# Side-chain and backbone contacts between a minibinder and a DUF2442 protein

The target was a DUF2442 domain-containing protein from Alphaproteobacteria, possibly a single domain of it.

Target sequence: MQAYRIESVHAISGTLTLVVKWRDGVEDVVDMTPVIQRSAPLRHLENHDLFSEVEVIDWGCAVGWRGDLGYGADTLHEQIRQQNMKAAG

Starting binder, 70 residues: QSLEDELRELYAATGGIYIRPRSKLRGIDPNDPRFENILKALGYPRFYIDILKRVYAEELRRERERRRRQ

Predicted starting complex, target first:
């Protein structure tokens, strides 16, 4: 099965949106608002200063905040796919 | 099975969201009984503890490798 590995990530200033560059060179944009809103452990990420501290962790297998919190790359890829399908339809 | 594959399985099993109590585990060797005891006290199941031990051990190995190259 194809592994989705993250090369780099950053937050768009003043938003809860990530720009994700995959190791195959593709760049994607994902709105994390619904993920943050439905997941109590993530709720504090509504603070844009904290959200903007996002980094690649686990050797490209996830993104994370402050070293304790991780969000998996495969799950992130699925969020991107779902949002892209919604925008197209 | 690679460590990256195990990490992906761990994230899949947690619904994509994983909290590692890194501050509570700082400086503790993954094979030290305290490592596992802290995770048990926090409510982590055995399966997750076993994967975390391997992940943290690999992080230490890679960190030592980087330091040797300096």
């Amino acid at each position: 099965m194809q592994a989705y590995r993250i090369e780099s990530v950053h937050a768009i200033s003043g938003t809860l949106t990530l720009v994700v560059k995959w190791r195959d060179g593709v760049e994607d944009v994902v709105d994390m608002t619904p993920v943050i809103q439905r997941s109590a452990p993530l709720r504090h990420l509504e603070n844009h200063d904290l959200f903007s501290e996002v980094e690649v962790i686990d050797w490209g297998c996830a993104v994370g905040w402050r070293g304790d919190l991780g969000y998996g790359a495969d799950t992130l890829h699925e969020q991107i796919r779902q949002q892209n399908m919604k925008a197209a339809g | 099975q690679s460590l990256e594959d195990e990490l992906r399985e761990l994230y899949a099993a947690t619904g994509g969201i994983y909290i590692r109590p890194r501050s509570k585990l700082r400086g503790i060797d993954p094979n030290d009984p305290r490592f596992e005891n802290i995770l048990k006290a926090l409510g982590y199941p055995r399966f997750y503890i076993d994967i975390l031990k391997r992940v943290y051990a690999e992080e230490l190995r890679r960190e030592r490798e980087r330091r040797r190259r300096q």

The site centred on the target's strand from Asp68 to Gly72 and the nearby loop bearing Asp58 and Trp59. All structures and effects on binding described here were computed, and none was measured in a laboratory. Each step edited the parent, meaning the best binder found up to then.

## The binder's strand

Introduced together into the starting design, isoleucine 17 to valine and tyrosine 18 to leucine produced a large predicted gain in binding. Position 17 still packed against the target's Leu42 and Tyr71, and position 18 kept its backbone hydrogen bond to the target's Gly70. These unchanged contacts did not explain the gain, and neither edit could be credited alone. This design became the parent.

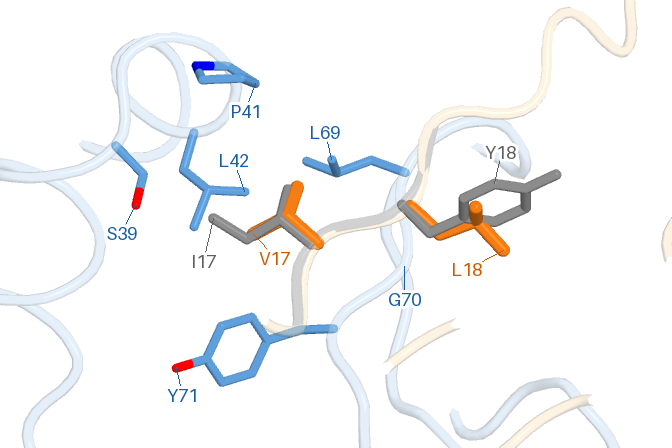
Isoleucine 17 to valine and tyrosine 18 to leucine near the target's Leu42, Gly70 and Tyr71, with old side chains gray, new ones orange and target residues blue. The close-ups each come from a single predicted structure, whose polar contacts are dashed; the text goes by what most predictions agree on, which may be fewer bonds.

After arginine 20 to glutamate, the predicted affinity was far lower. The arginine had formed a salt bridge with the target's Asp58 and a backbone hydrogen bond with its Asp68, whereas the variant could not be placed with confidence. A negative charge was presumably repelled by these aspartates.

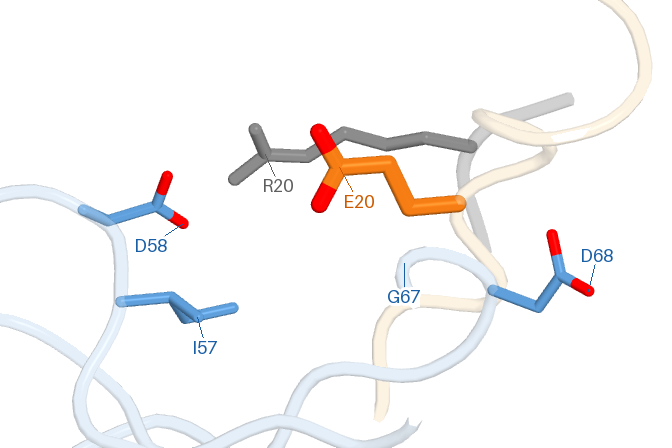
Arginine 20 to glutamate near the target's Asp58 and Asp68.

## The first helix and the turn into the strand

Per the model, tyrosine 11 to threonine probably lowered affinity. From the first helix, the tyrosine had hydrogen-bonded to the target's Asp58 and lain against its Ala62, Gly70, Tyr71 and Gly72. Threonine, apparently too short to span this surface, reached only Gly72. New packing by the binder's Arg8 and Leu18 did not make up the difference.

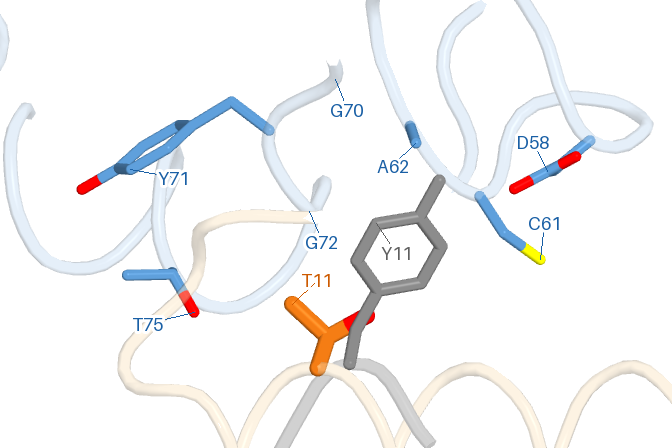
Tyrosine 11 to threonine near the target's Asp58, Ala62 and Gly72.

With tyrosine 11 to lysine, the binder likely ranked far below the parent, and no reliable complex emerged. Although lysine could in principle pair with the target's Asp58, its flexible chain was probably a poor substitute for a flat ring.

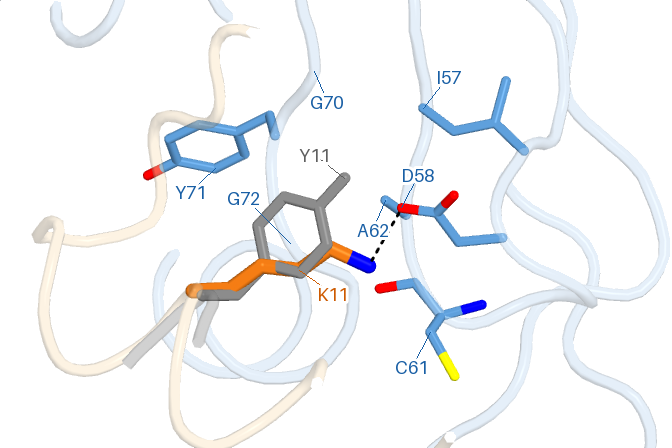
Tyrosine 11 to lysine near the target's Asp58, Ala62 and Gly70.

The next edit was glycine 16 to isoleucine. Relative to the parent, predicted affinity fell sharply, and the binding arrangement became uncertain. This loop glycine had made a backbone hydrogen bond with the target's Gly72, and a branched side chain may have crowded that approach or strained the turn.

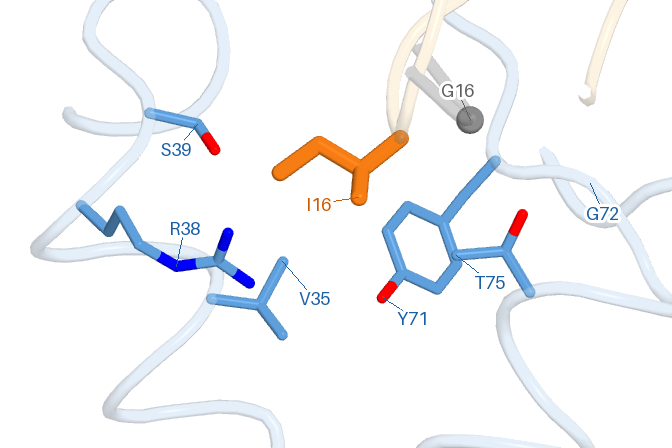
Glycine 16 to isoleucine near the target's Tyr71, Gly72 and Thr75.

Following leucine 18 to phenylalanine, the target was expected to be bound less well than by the parent. The backbone bond to the target's Gly70 survived, but the binder's Ile19 lost contact with the target's Pro41. The ring may have shifted the strand slightly.

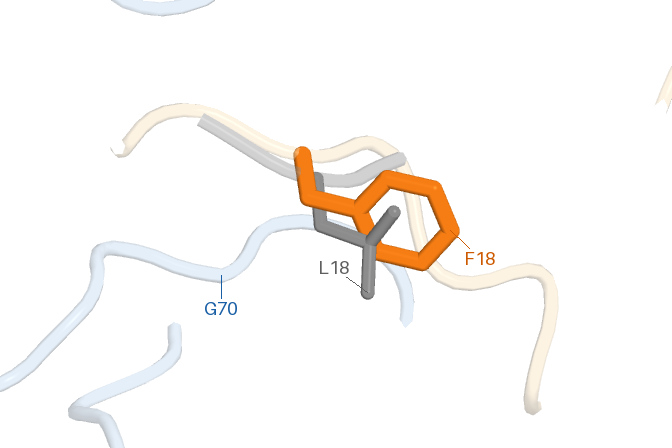
Leucine 18 to phenylalanine beside the target's Gly70.

Introduced into the parent, arginine 8 to glutamate produced no net change in predicted binding. The arginine had packed on the target's Ala3 and formed a salt bridge with its Asp74. Glutamate instead paired with the target's Arg5 and touched its Cys61, while lying near the like-charged Asp74. One salt bridge seemed to replace the other, and the parent kept arginine.

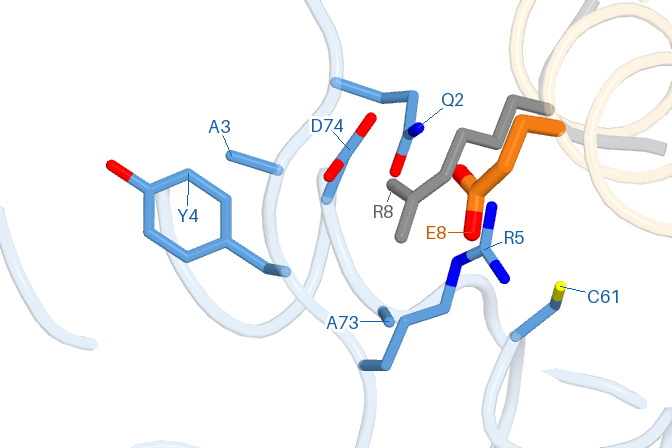
Arginine 8 to glutamate near the target's Arg5, Cys61 and Asp74.

After tyrosine 11 to tryptophan together with serine 23 to phenylalanine, the computed affinity was much lower, with no dependable placement of the binder. Tryptophan is larger than tyrosine and lacks the hydroxyl that could bond to the target's Asp58. The loop serine had only grazed the target's Asp68, but a bulky replacement there could also have been responsible.

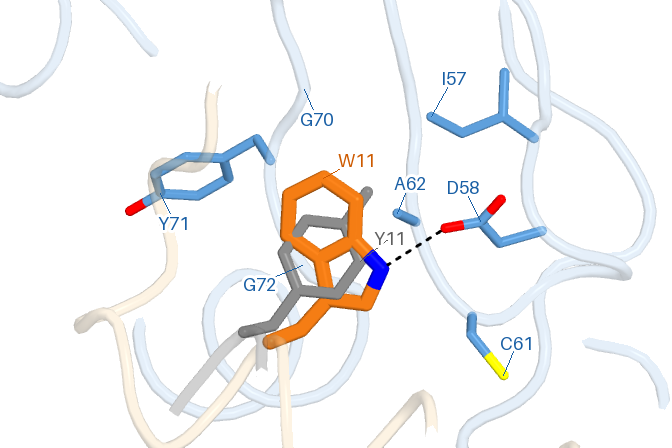
Tyrosine 11 to tryptophan near the target's Asp58, Ala62 and Tyr71.

## The third helix and the strand

Per the model, arginine 62 to threonine probably did not alter affinity. The arginine had rested on the target's Trp59, which threonine scarcely reached, so this third-helix contact appeared dispensable. The edit was not carried forward.

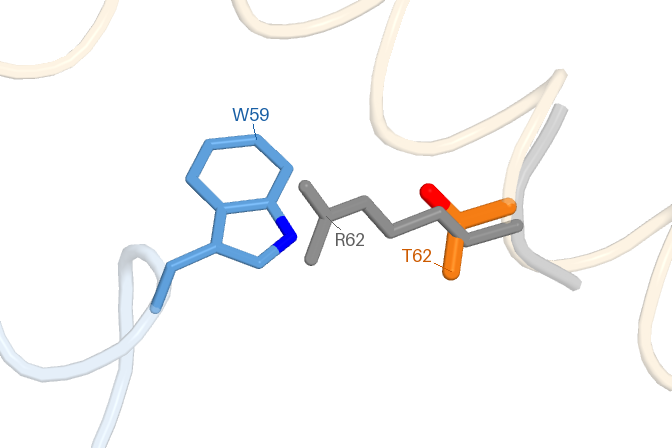
Arginine 62 to threonine beside the target's Trp59.

With valine 17 to methionine and arginine 20 to glycine, the binder likely ranked well below the parent, and its position on the target was unresolved. Glycine could not form the salt bridge to the target's Asp58, while methionine brought a longer chain to the site by its Leu42 and Tyr71. The two effects could not be separated.

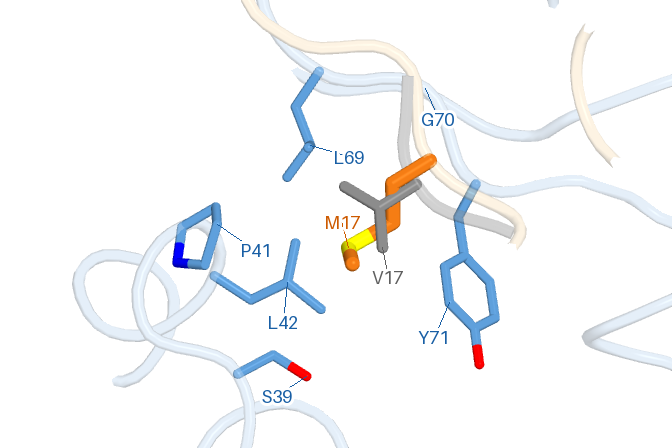
Valine 17 to methionine near the target's Leu42 and Tyr71.

The following step changed leucine 18 to isoleucine. Relative to the parent, predicted affinity was raised. The backbone bond to the target's Gly70 remained, and the binder's Arg22 lost a backbone hydrogen bond to the target's Asp68, so the contacts did not account for the gain. Isoleucine may have suited the position because it favors a strand without the bulk of a ring. This design became the parent.

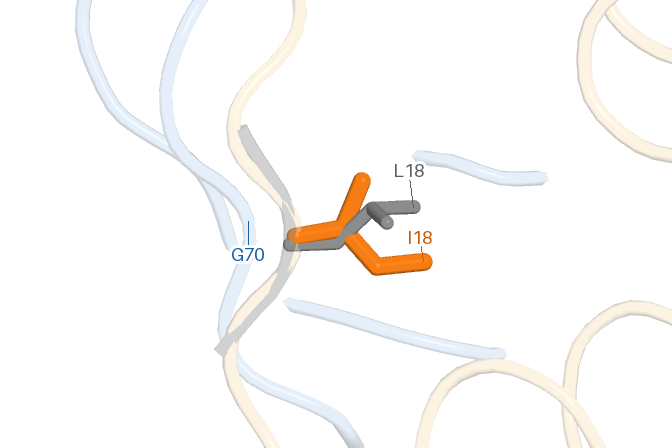
Leucine 18 to isoleucine beside the target's Gly70.

Following glutamate 59 to arginine, the target was predicted to be bound far more weakly. This was despite the removal of a like charge near the target's Asp58, continued packing on its Trp59 and added contacts with its Asp68. The binder's Glu4 did lose a salt bridge to the target's Arg5, but the size of the loss had no clear explanation.

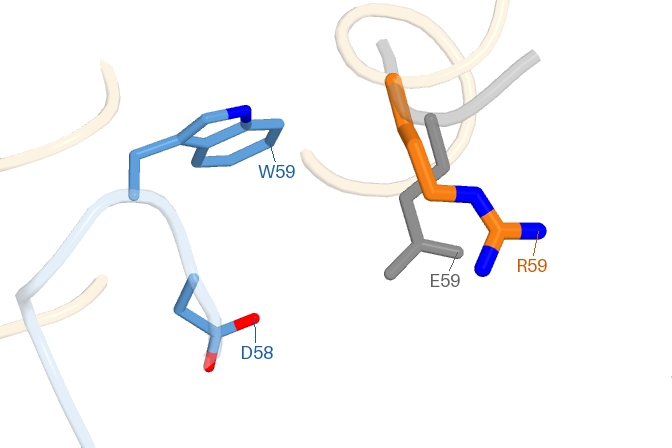
Glutamate 59 to arginine near the target's Asp58 and Trp59.

Introduced jointly into the parent, tyrosine 11 to serine and glutamate 58 to isoleucine produced a large predicted loss in binding and left no trustworthy complex. Removing the ring was consistent with earlier losses at position 11. However, the binder's Glu58 had packed on the target's Trp59, and its replacement may have contributed.

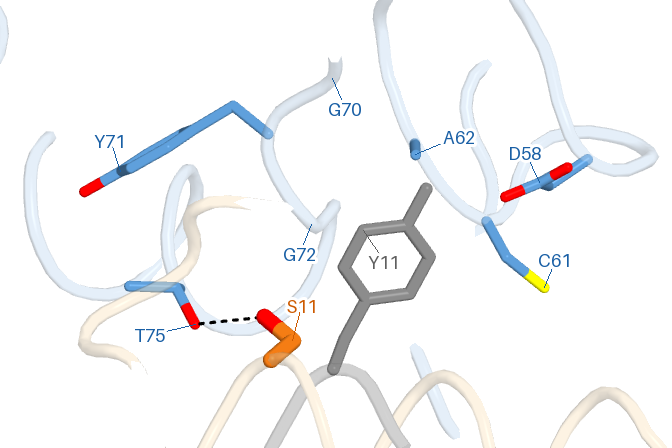
Tyrosine 11 to serine near the target's Asp58, Ala62 and Gly72.

After valine 17 to arginine, the modelled affinity was far lower. Arginine still lay against the target's Leu42 and Tyr71 and added a hydrogen bond to its Ser39. That bond probably could not repay the cost of placing a long, charged side chain on a hydrophobic patch.

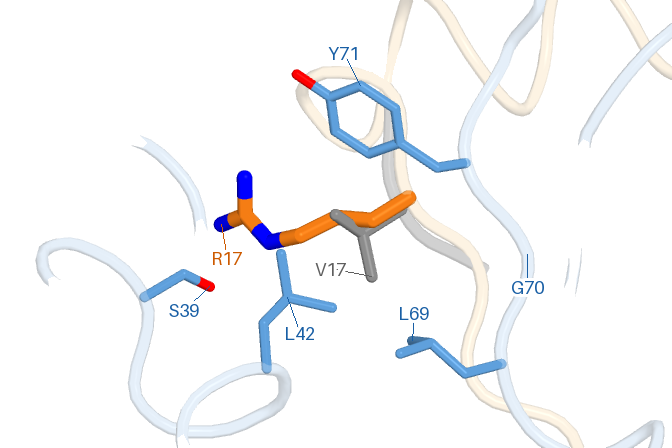
Valine 17 to arginine near the target's Ser39, Leu42 and Tyr71.

Per the model, arginine 46 to glutamine probably boosted affinity. Neither residue made a steady contact with the target from this third-helix position, although the binder's Arg22 gained packing on the target's Asp68. Any benefit was presumably indirect, perhaps through the binder's fold or overall charge. The edit was carried into the parent.

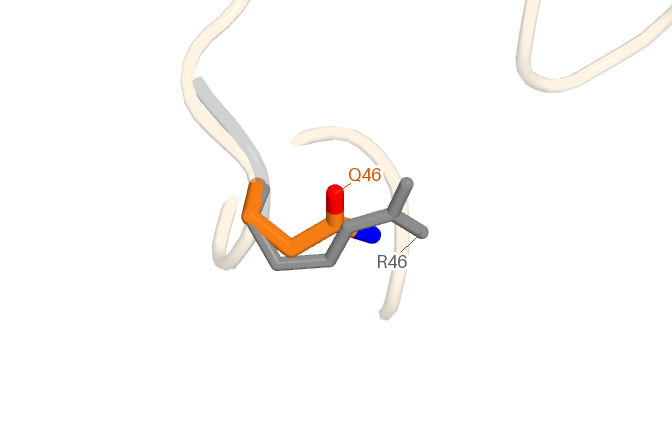
Arginine 46 to glutamine, with no target residue close enough to be drawn.

## The two ends of the first helix

With leucine 3 to phenylalanine, the binder likely ranked alongside the parent. Both side chains packed on the target's Trp59, and changes elsewhere seemed to cancel. The binder's Glu4 and Leu7 gained packing, while Glu4 lost its salt bridge and its Arg22 and Val55 each lost a contact. Leucine was retained.

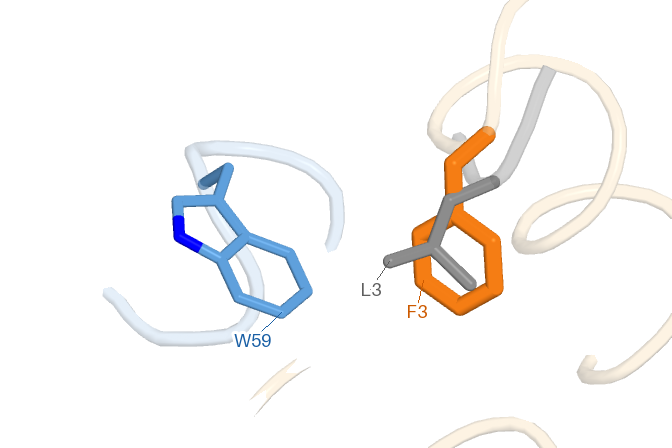
Leucine 3 to phenylalanine beside the target's Trp59.

Another step changed glycine 16 to proline. Relative to the parent, predicted affinity was greatly lowered, and no convincing complex formed. Proline restricts the backbone and lacks an amide hydrogen, either of which could have disturbed the bond to the target's Gly72. Together with the isoleucine result, this suggested a need for glycine's small size or flexibility.

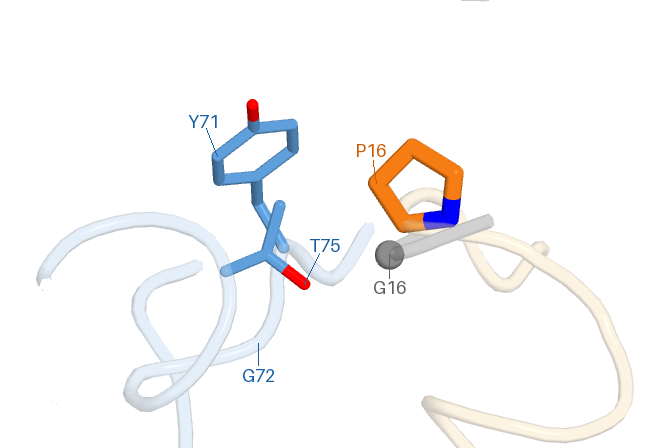
Glycine 16 to proline near the target's Tyr71, Gly72 and Thr75.

## The interface as a whole

The best design differed from the start by isoleucine 17 to valine, tyrosine 18 to isoleucine and arginine 46 to glutamine. It was predicted to bind far better, with a confidently modelled interface.

Final sequence: QSLEDELRELYAATGGVIIRPRSKLRGIDPNDPRFENILKALGYPQFYIDILKRVYAEELRRERERRRRQ

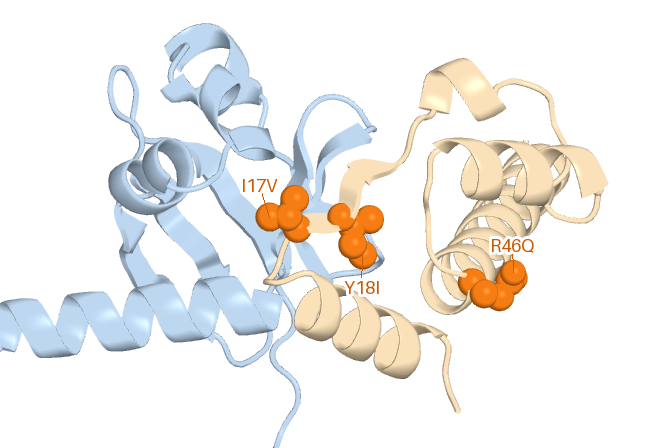
The final complex, with the target pale blue, the binder pale orange and the side chains that differ from the start as orange spheres.

The predictions favored a binder whose backbone at positions 16, 18 and 20 paired with the target's Gly72, Gly70 and Asp68. Along this stretch they preferred glycine at 16, a compact hydrophobic residue such as valine at 17 against the target's Leu42 and Tyr71, and isoleucine at 18. The binder's Tyr11 and Arg20 both engaged the target's Asp58, the first with a hydroxyl on a flat ring and the second with a positive charge.

Around the target's Trp59, the binder accepted leucine or phenylalanine at 3 and arginine or threonine at 62, but glutamate was strongly preferred to arginine at 59. Either charge served at 8, and glutamine was favored over arginine at 46, away from the interface. The changes to avoid, on these predictions, were replacing the binder's Tyr11 or Gly16, reversing the charge at 20 or 59, and placing arginine at 17 or phenylalanine at 18.